# Substitutions in a minibinder against an EcoRII C-terminal domain protein

The target was the restriction endonuclease type II EcoRII C-terminal domain-containing protein from a Candidatus Moranbacteria bacterium.

Target sequence: MLPSLSQSRKARAGSAFEIVLRTLFKRLDYPFDEQQVINGQPDFLMPSRNHYDGNPMDCIIFTVKRTLRERWRQIVTEGTRGLGFYLATIDESISTKQLGEMRDNRIHLVIPASIKNRIETYTTALNVITYEEFFRHHLDPAVTRWRANGII

Starting binder: MRSEAFREAERLLYKRAIALVRKGQDEEGLALLEAIQALFEEDNPRVRRAVVEVRRRIAGRLQ

In silico complex, binder last:
């Protein structure tokens, strides 16, 4: 049945995306633990699960969603937790209204530069950032603070 | 430093994808190659060529 084959390809793409991000975070020496969430996609909890359990408002939550269509309300609700909630995706069909709702709920969308640069609504949205912007402007300052406070 | 770590991560991921293809797991290998292309901003000719080759191999099986 063709729907099950299509779902397998989408599942493989999601797993590959997670593998690449995990490898990248490790090679860049960023601190994190992984937590399985209800939808089957892991959260990267930064700097650690232990710190998140005691101090969630001082943690970065980085999650991977291949597409957002049916999970929109769940994503918006989750954005109220932690220092910052970052959603990595390659979805090119997120509307200006949806981006505004994410911004209102303190959610940043992390998108490859090539995708952001060719989609005008992503380029102008204040909460749509590239991976370089995420590392330099969001994660590196947090790492500096965590080190200064003895958390890592 | 960051650029060197990025290149090392890319090499590791490429090798992993090629290992999957060599085991006959073409779809898994392709998904990983495509994820590398999507997330690493600098073009990598080895990854690009591998994507084309594995796509062609899969298409040949599905005809």
């Amino acid at each position: 049945m063709l729907p099950s084959l299509s779902q397998s390809r989408k599942a493989r793409a999601g797993s590959a995306f997670e593998i690449v991000l995990r490898t990248l975070f490790k090679r860049l020496d960023y601190p994190f633990d992984e937590q399985q969430v209800i939808n089957g996609q892991p959260d990267f909890l930064m700097p650690s699960r232990n710190h998140y359990d005691g101090n969630p408002m001082d943690c970065i939550i980085f999650t991977v969603k291949r597409t957002l269509r049916e999970r929109w309300r769940q994503i918006v609700t989750e954005g109220t937790r932690g220092l910052g909630f970052y959603l990595a995706t390659i979805d090119e069909s997120i509307s200006t209204k949806q981006l505004g709702e994410m911004r209102d709920n303190r959610i940043h969308l992390v998108i490859p530069a090539s995708i952001k640069n060719r989609i005008e609504t992503y380029t102008t949205a204040l909460n749509v950032i590239t991976y370089e912007e995420f590392f330099r402007h969001h994660l590196d300052p947090a790492v500096t603070r965590w080190r200064a406070n003895g958390i890592i | 430093m960051r650029s060197e770590a990025f290149r090392e991560a890319e090499r590791l991921l490429y090798k992993r994808a090629i290992a999957l293809v060599r085991k006959g797991q073409d779809e898994e290998g392709l998904a990983l190659l495509e994820a590398i292309q999507a997330l690493f901003e600098e073009d990598n000719p080895r990854v690009r060529r591998a994507v084309v080759e594995v796509r062609r191999r899969i298409a040949g099986r599905l005809q």

All structures and binding outcomes here were computed, and none was measured experimentally.

Design 1. E27R/F40P weakened predicted binding relative to the starting binder, which remained the running best. Binder E27, in helix 2, had lain against target R12, and loop residue F40 against target L24. Neither replacement held a contact, and binder L13 and L32 also lost packing. Charge repulsion and the missing aromatic ring were both plausible causes.

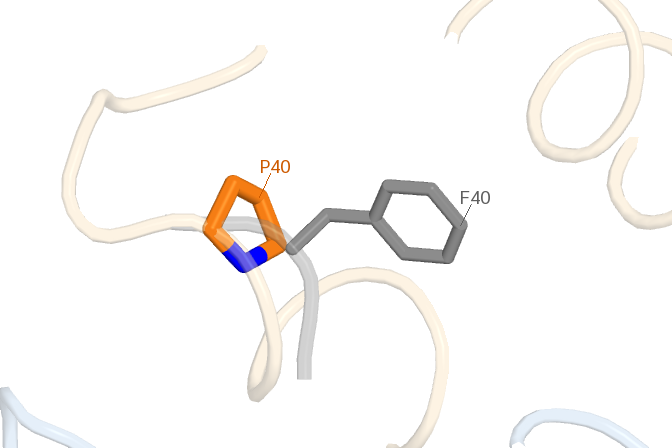
F40P, with the old binder laid onto the new pose and no target residue near enough to draw; close-ups show old side chains gray, new ones orange and target residues blue. In every panel, a dashed line is a polar contact in that particular model; the text counts only contacts that most of the models share.

Design 2. L12E left the binder with stronger predicted binding and became the running best. The helix 1 leucine had merely rested against target R27. Glutamate formed a salt bridge with that arginine and packed against target T23, so complementary charge probably explained the gain.

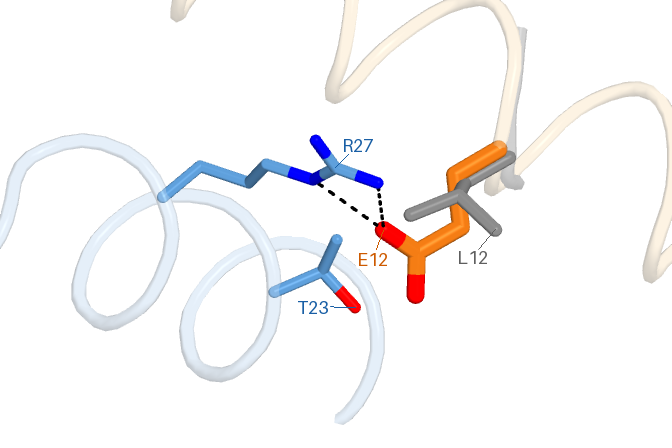
L12E with target T23 and R27.

Design 3. With E8R/A35V, the binder likely ranked alongside the running best, and neither substitution was kept. Position 8, in helix 1, gave up its salt bridge to target R27. In helix 2, valine kept alanine's contacts with target A16 and F17 and added V20. Either both changes mattered little or they cancelled.

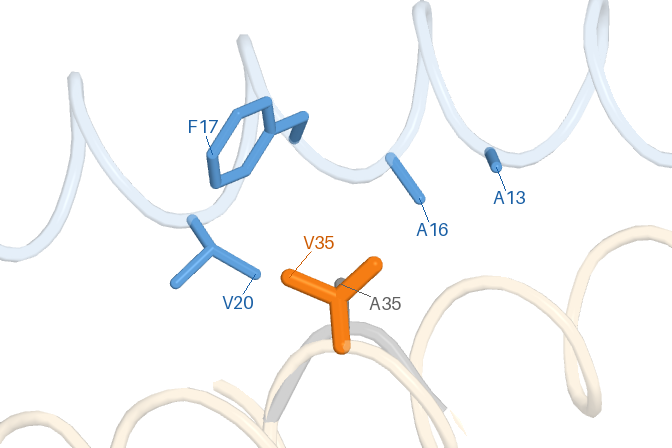
A35V with target A13, A16, F17 and V20.

Design 4. Next to the running best, the E28K variant was predicted to bind worse. The helix 2 glutamate had sat against target R12, whereas lysine made no lasting contact. Putting a positive charge in place of a negative one beside an arginine was the likely cost.

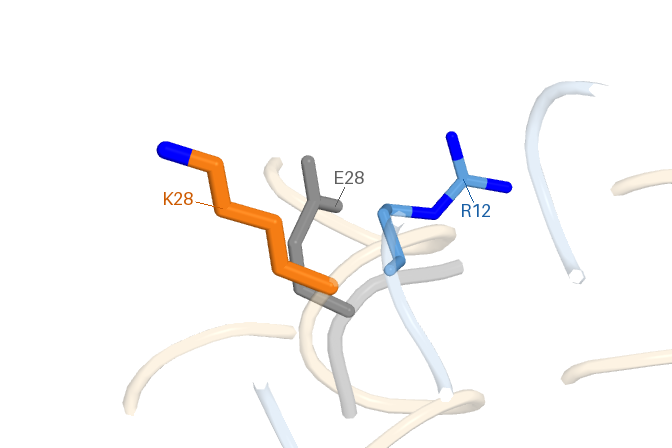
E28K with target R12.

Design 5. If tested, A31I/E41L would be expected to come out behind the running best. Isoleucine, in helix 2, added target A13 to the existing R12 contact, but binder E27 lost R12 and binder L32 lost target I19. In the loop, leucine could not reproduce the hydrogen bond from E41 to the backbone of target A113. Either substitution could have been responsible.

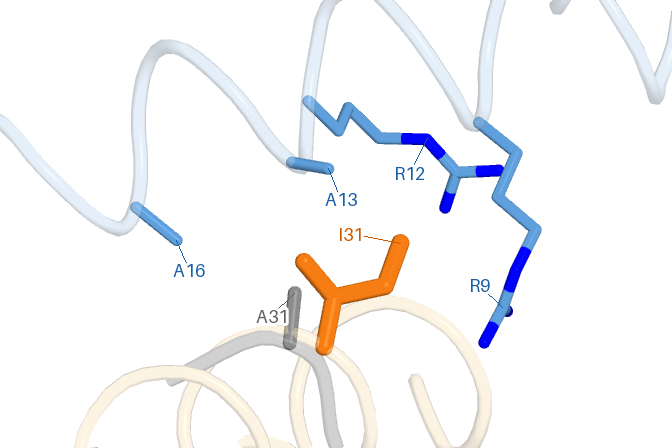
A31I with target R9, R12, A13 and A16.

Design 6. With S3G/A38I in the binder, predicted affinity held steady, and the running best stood. Binder S3, early in helix 1, had only grazed target L28, so glycine had little to lose. Near the end of helix 2, isoleucine traded alanine's contact with target F17 for one with I90, apparently an even exchange.

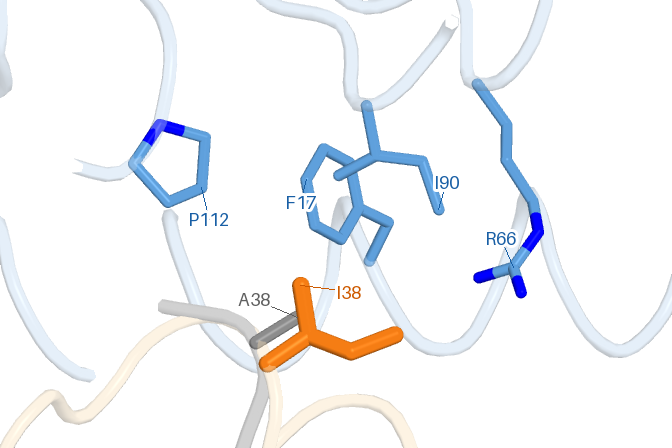
A38I with target F17, R66, I90 and P112.

Design 7. E28W/A31L sharply weakened predicted binding relative to the running best. Both residues stayed against target R12, with tryptophan also reaching target A16 and I19, and leucine reaching A13. Yet binder E27 lost R12, and binder E41 lost its hydrogen bond and lay near the like-charged target E132. The added bulk may have shifted the binder, while also removing an acid from beside R12.

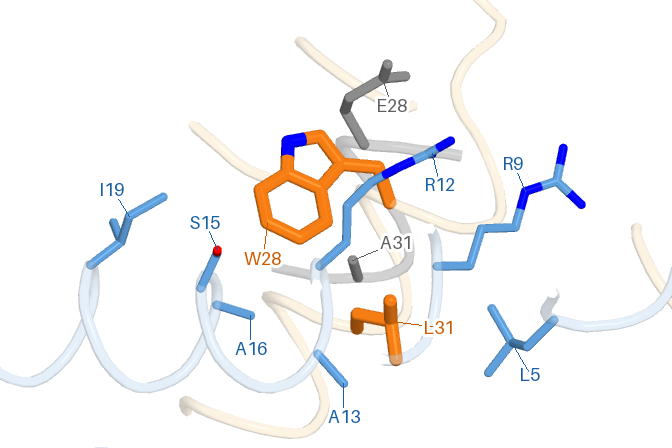
E28W/A31L with target R9, R12, A13, A16 and I19 among the surrounding residues.

Design 8. F40P alone left the binder far weaker than the running best in the prediction. The phenylalanine had only brushed target V20 and L24, too little to explain such a drop. With proline, however, binder L13 lost target I19, and binder E41 lost its hydrogen bond and approached target E132. Proline restricts the backbone and lacks an amide hydrogen, so it may have distorted the turn leaving helix 2.

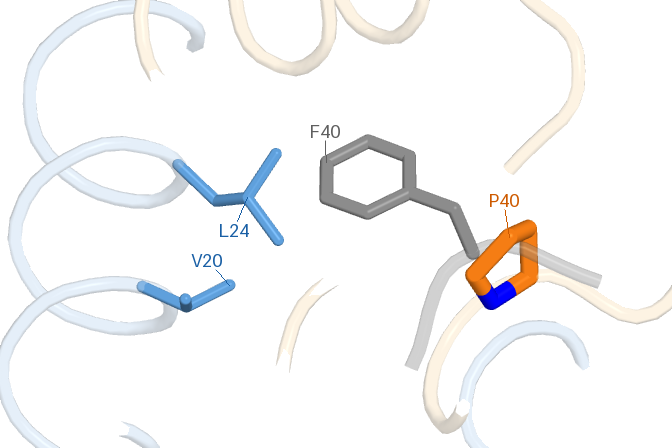
F40P with target V20 and L24.

Design 9. With E12D/E41K, the binder likely ranked below the running best. The shorter aspartate kept the salt bridge to target R27 but no longer reached target T23. Lysine gained a salt bridge to target E132 while giving up the packing and hydrogen bond at target A113. The new ion pair evidently did not make up for the losses.

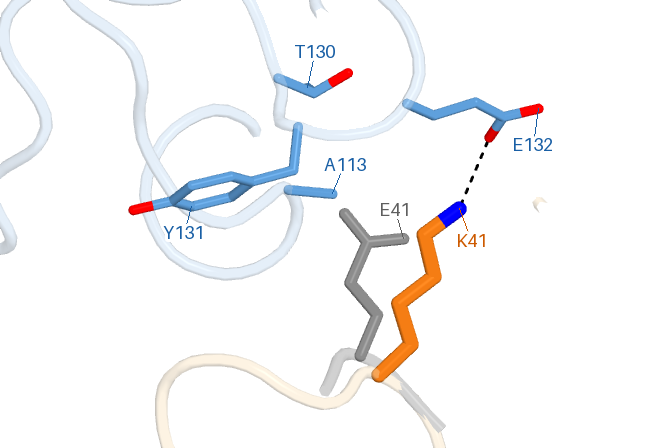
E41K with target A113, T130, Y131 and E132.

Design 10. Next to the running best, the A35L/F40M variant was predicted to bind far worse. Leucine touched target A16, F17 and V20, as valine had, while methionine made no lasting contact. Binder L39 lost target L21 and picked up P112, and binder E41 left target A113. The resemblance to design 8 cast suspicion on losing F40, though a poor leucine fit could not be excluded.

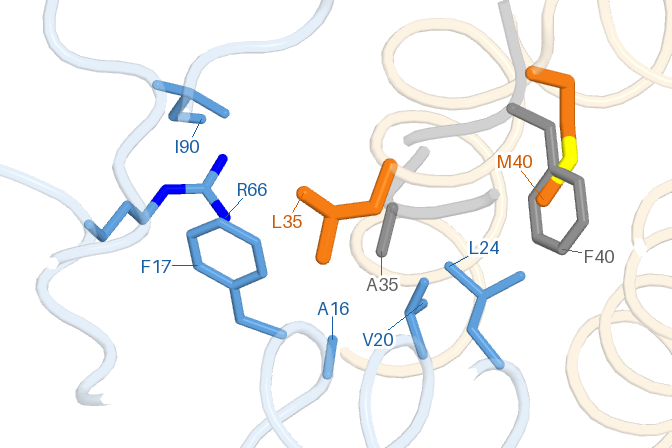
A35L/F40M with target A16, F17, V20, L24, R66 and I90.

Design 11. If tested, A5N would be expected to come out level with the running best, and it was not kept. Asparagine lay against target L28 just as alanine had, suggesting that this helix 1 position had room for a polar group but gained nothing from it.

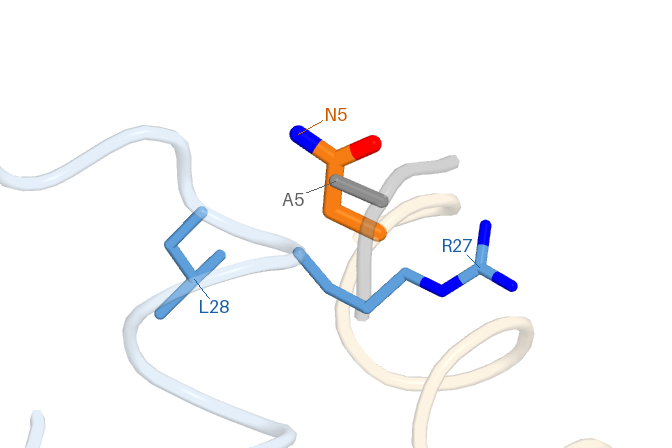
A5N with target R27 and L28.

Design 12. With G29A/A35M in the binder, predicted affinity rose, making this the running best. Methionine extended position 35 from target A16 and F17 to V20 and I90, although binder L39 lost target L21. Its flexible, unbranched chain may have suited this hydrophobic surface. Position 29 contacted the target in neither form, but alanine could have stabilized helix 2, so the credit could not be divided.

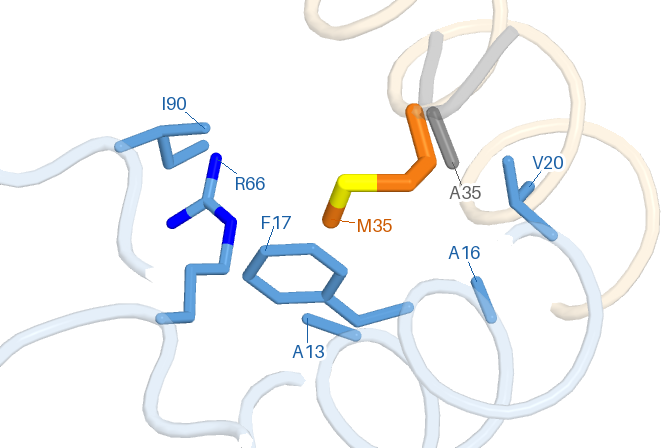
A35M with target A13, A16, F17, V20, R66 and I90.

Design 13. A38L/L39M improved predicted binding relative to the running best and took its place. Leucine spread position 38 from target I90 onto P112 and I115. Methionine kept target F17, V20 and Y131 and recovered L21, while binder F40 settled against target L24. Fuller hydrophobic packing at the end of helix 2 apparently outweighed the loss of binder E41's hydrogen bond.

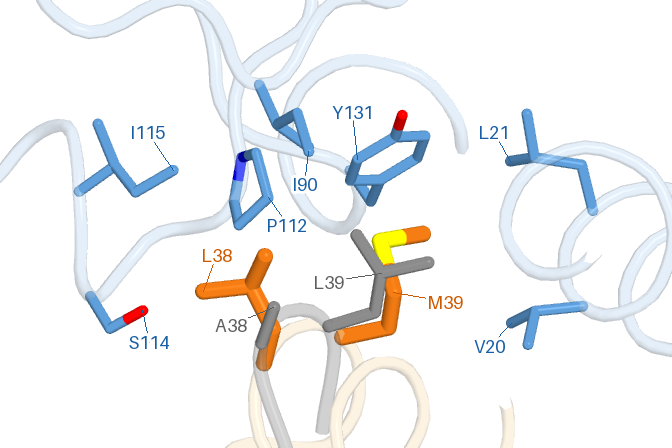
A38L/L39M with target V20, L21, I90, P112, S114, I115 and Y131.

Design 14. A5Q/G60A left the binder equally good in the prediction and was not carried forward. Glutamine kept target L28 and hydrogen-bonded to the backbone of target R27, but binder E8 lost its salt bridge to that arginine. Position 60, in helix 3, stayed clear of the target.

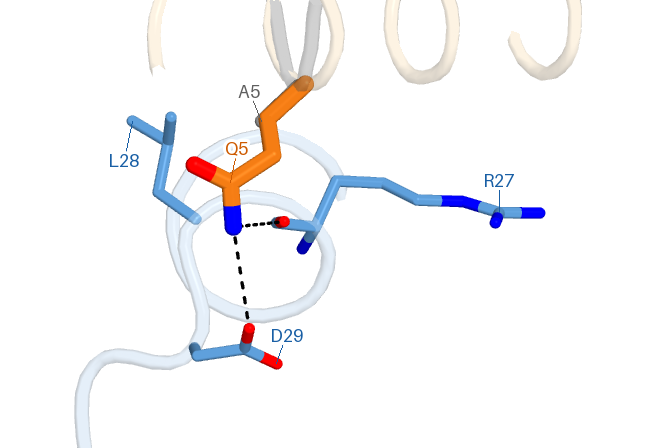
A5Q with target R27, L28 and D29.

Design 15. With F6E/E8D, the binder likely ranked alongside the running best, which was retained. Binder F6, in helix 1, had packed against target L24, L28 and F135, and glutamate kept only L28. Aspartate fell short of a salt bridge with target R27. The contacts did not explain why these losses cost so little.

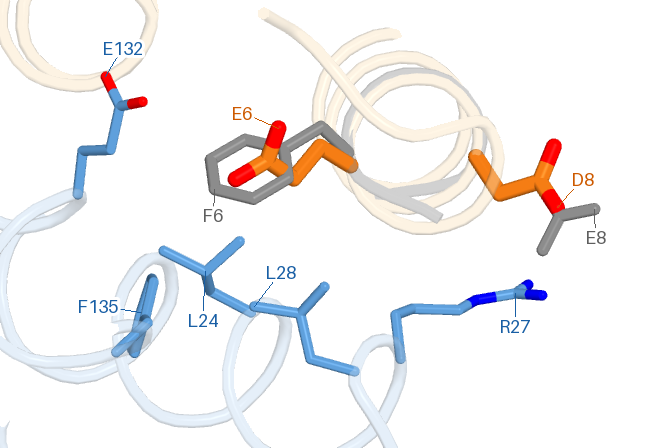
F6E/E8D with target L24, R27, L28, E132 and F135.

Design 16. Next to the running best, the A31R/L32R variant was predicted to bind worse. Binder R31 brought positive charge close to target R9 and R12, a probable source of repulsion. Binder R32 still touched target A16, but with a charged side chain in place of leucine. Binder R16 also swapped packing against target I19 for a hydrogen bond to target T23.

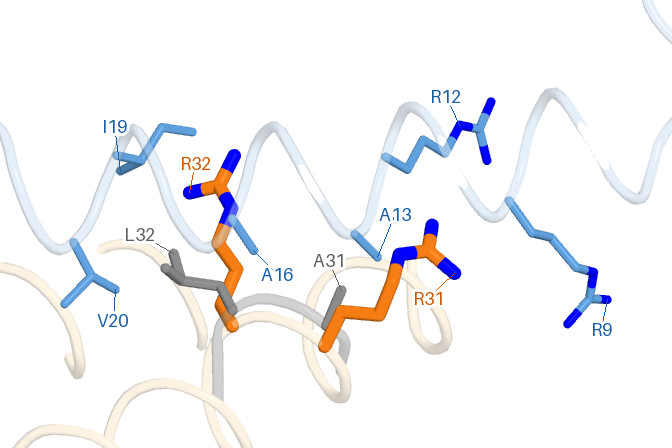
A31R/L32R with target R9, R12, A13, A16, I19 and V20.

Design 17. If tested, E8D/R61A would be expected to come out level with the running best, and it was not kept. Aspartate again only skimmed target R27, and position 61, in helix 3, made no contact before or after. Binder E27 gained a salt bridge to target R12. As in designs 3, 14 and 15, the salt bridge from position 8 looked dispensable.

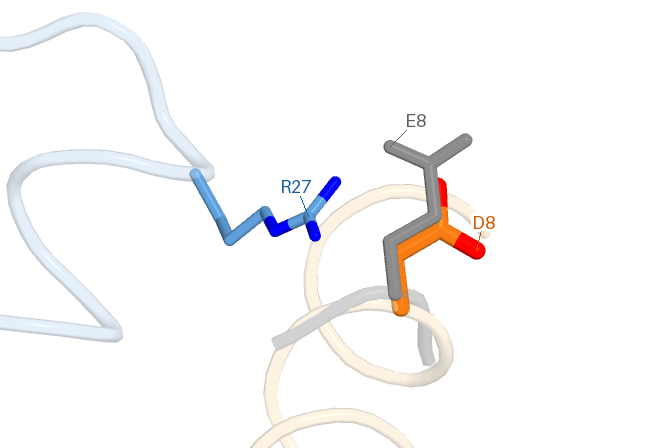
E8D with target R27.

Design 18. With S3A/V54T in the binder, predicted affinity held steady, and the running best stood. Neither position 3 in helix 1 nor position 54 in helix 3 engaged the target in either form, consistent with the lack of effect.

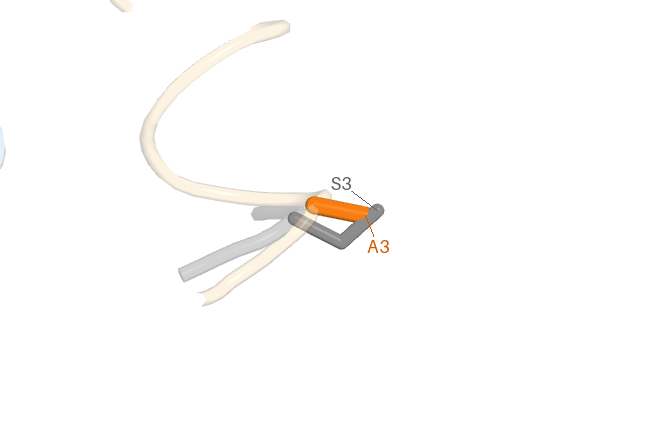
S3A, with no target residue near enough to draw.

The best binder overall was design 13, carrying L12E/G29A/A35M/A38L/L39M. It was predicted to bind far better than the starting binder, with a confidently modelled interface.

Final binder: MRSEAFREAERELYKRAIALVRKGQDEEALALLEMIQLMFEEDNPRVRRAVVEVRRRIAGRLQ

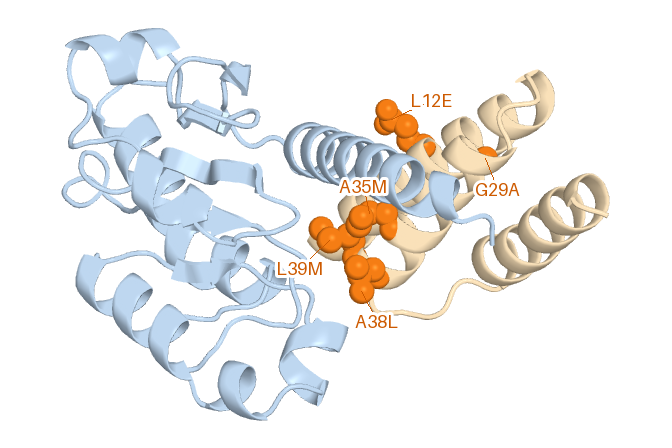
The final complex, with the target pale blue, the binder pale orange and side chains that differ from the start as orange spheres.

The predictions favored hydrophobic side chains at the end of binder helix 2. M35, L38 and M39 together covered target A16, F17, V20, L21, I90, P112, I115 and Y131, although each arrived in a paired substitution. On helix 1, binder L13 packed against target I19, V20 and T23, and was never varied. In the loop, F40 and E41 were best left alone, since every variant at either position was predicted to bind worse.

The predictions also favored acids facing the target's arginines: binder E12 against target R27, and binder E28, probably with E27, against target R12. Binder positions 3, 5, 6 and 8 and the sampled helix 3 positions tolerated the substitutions tried. The features to avoid were positive charge near target R9 and R12, proline at binder position 40 and, less certainly, anything bulkier than alanine at binder position 31.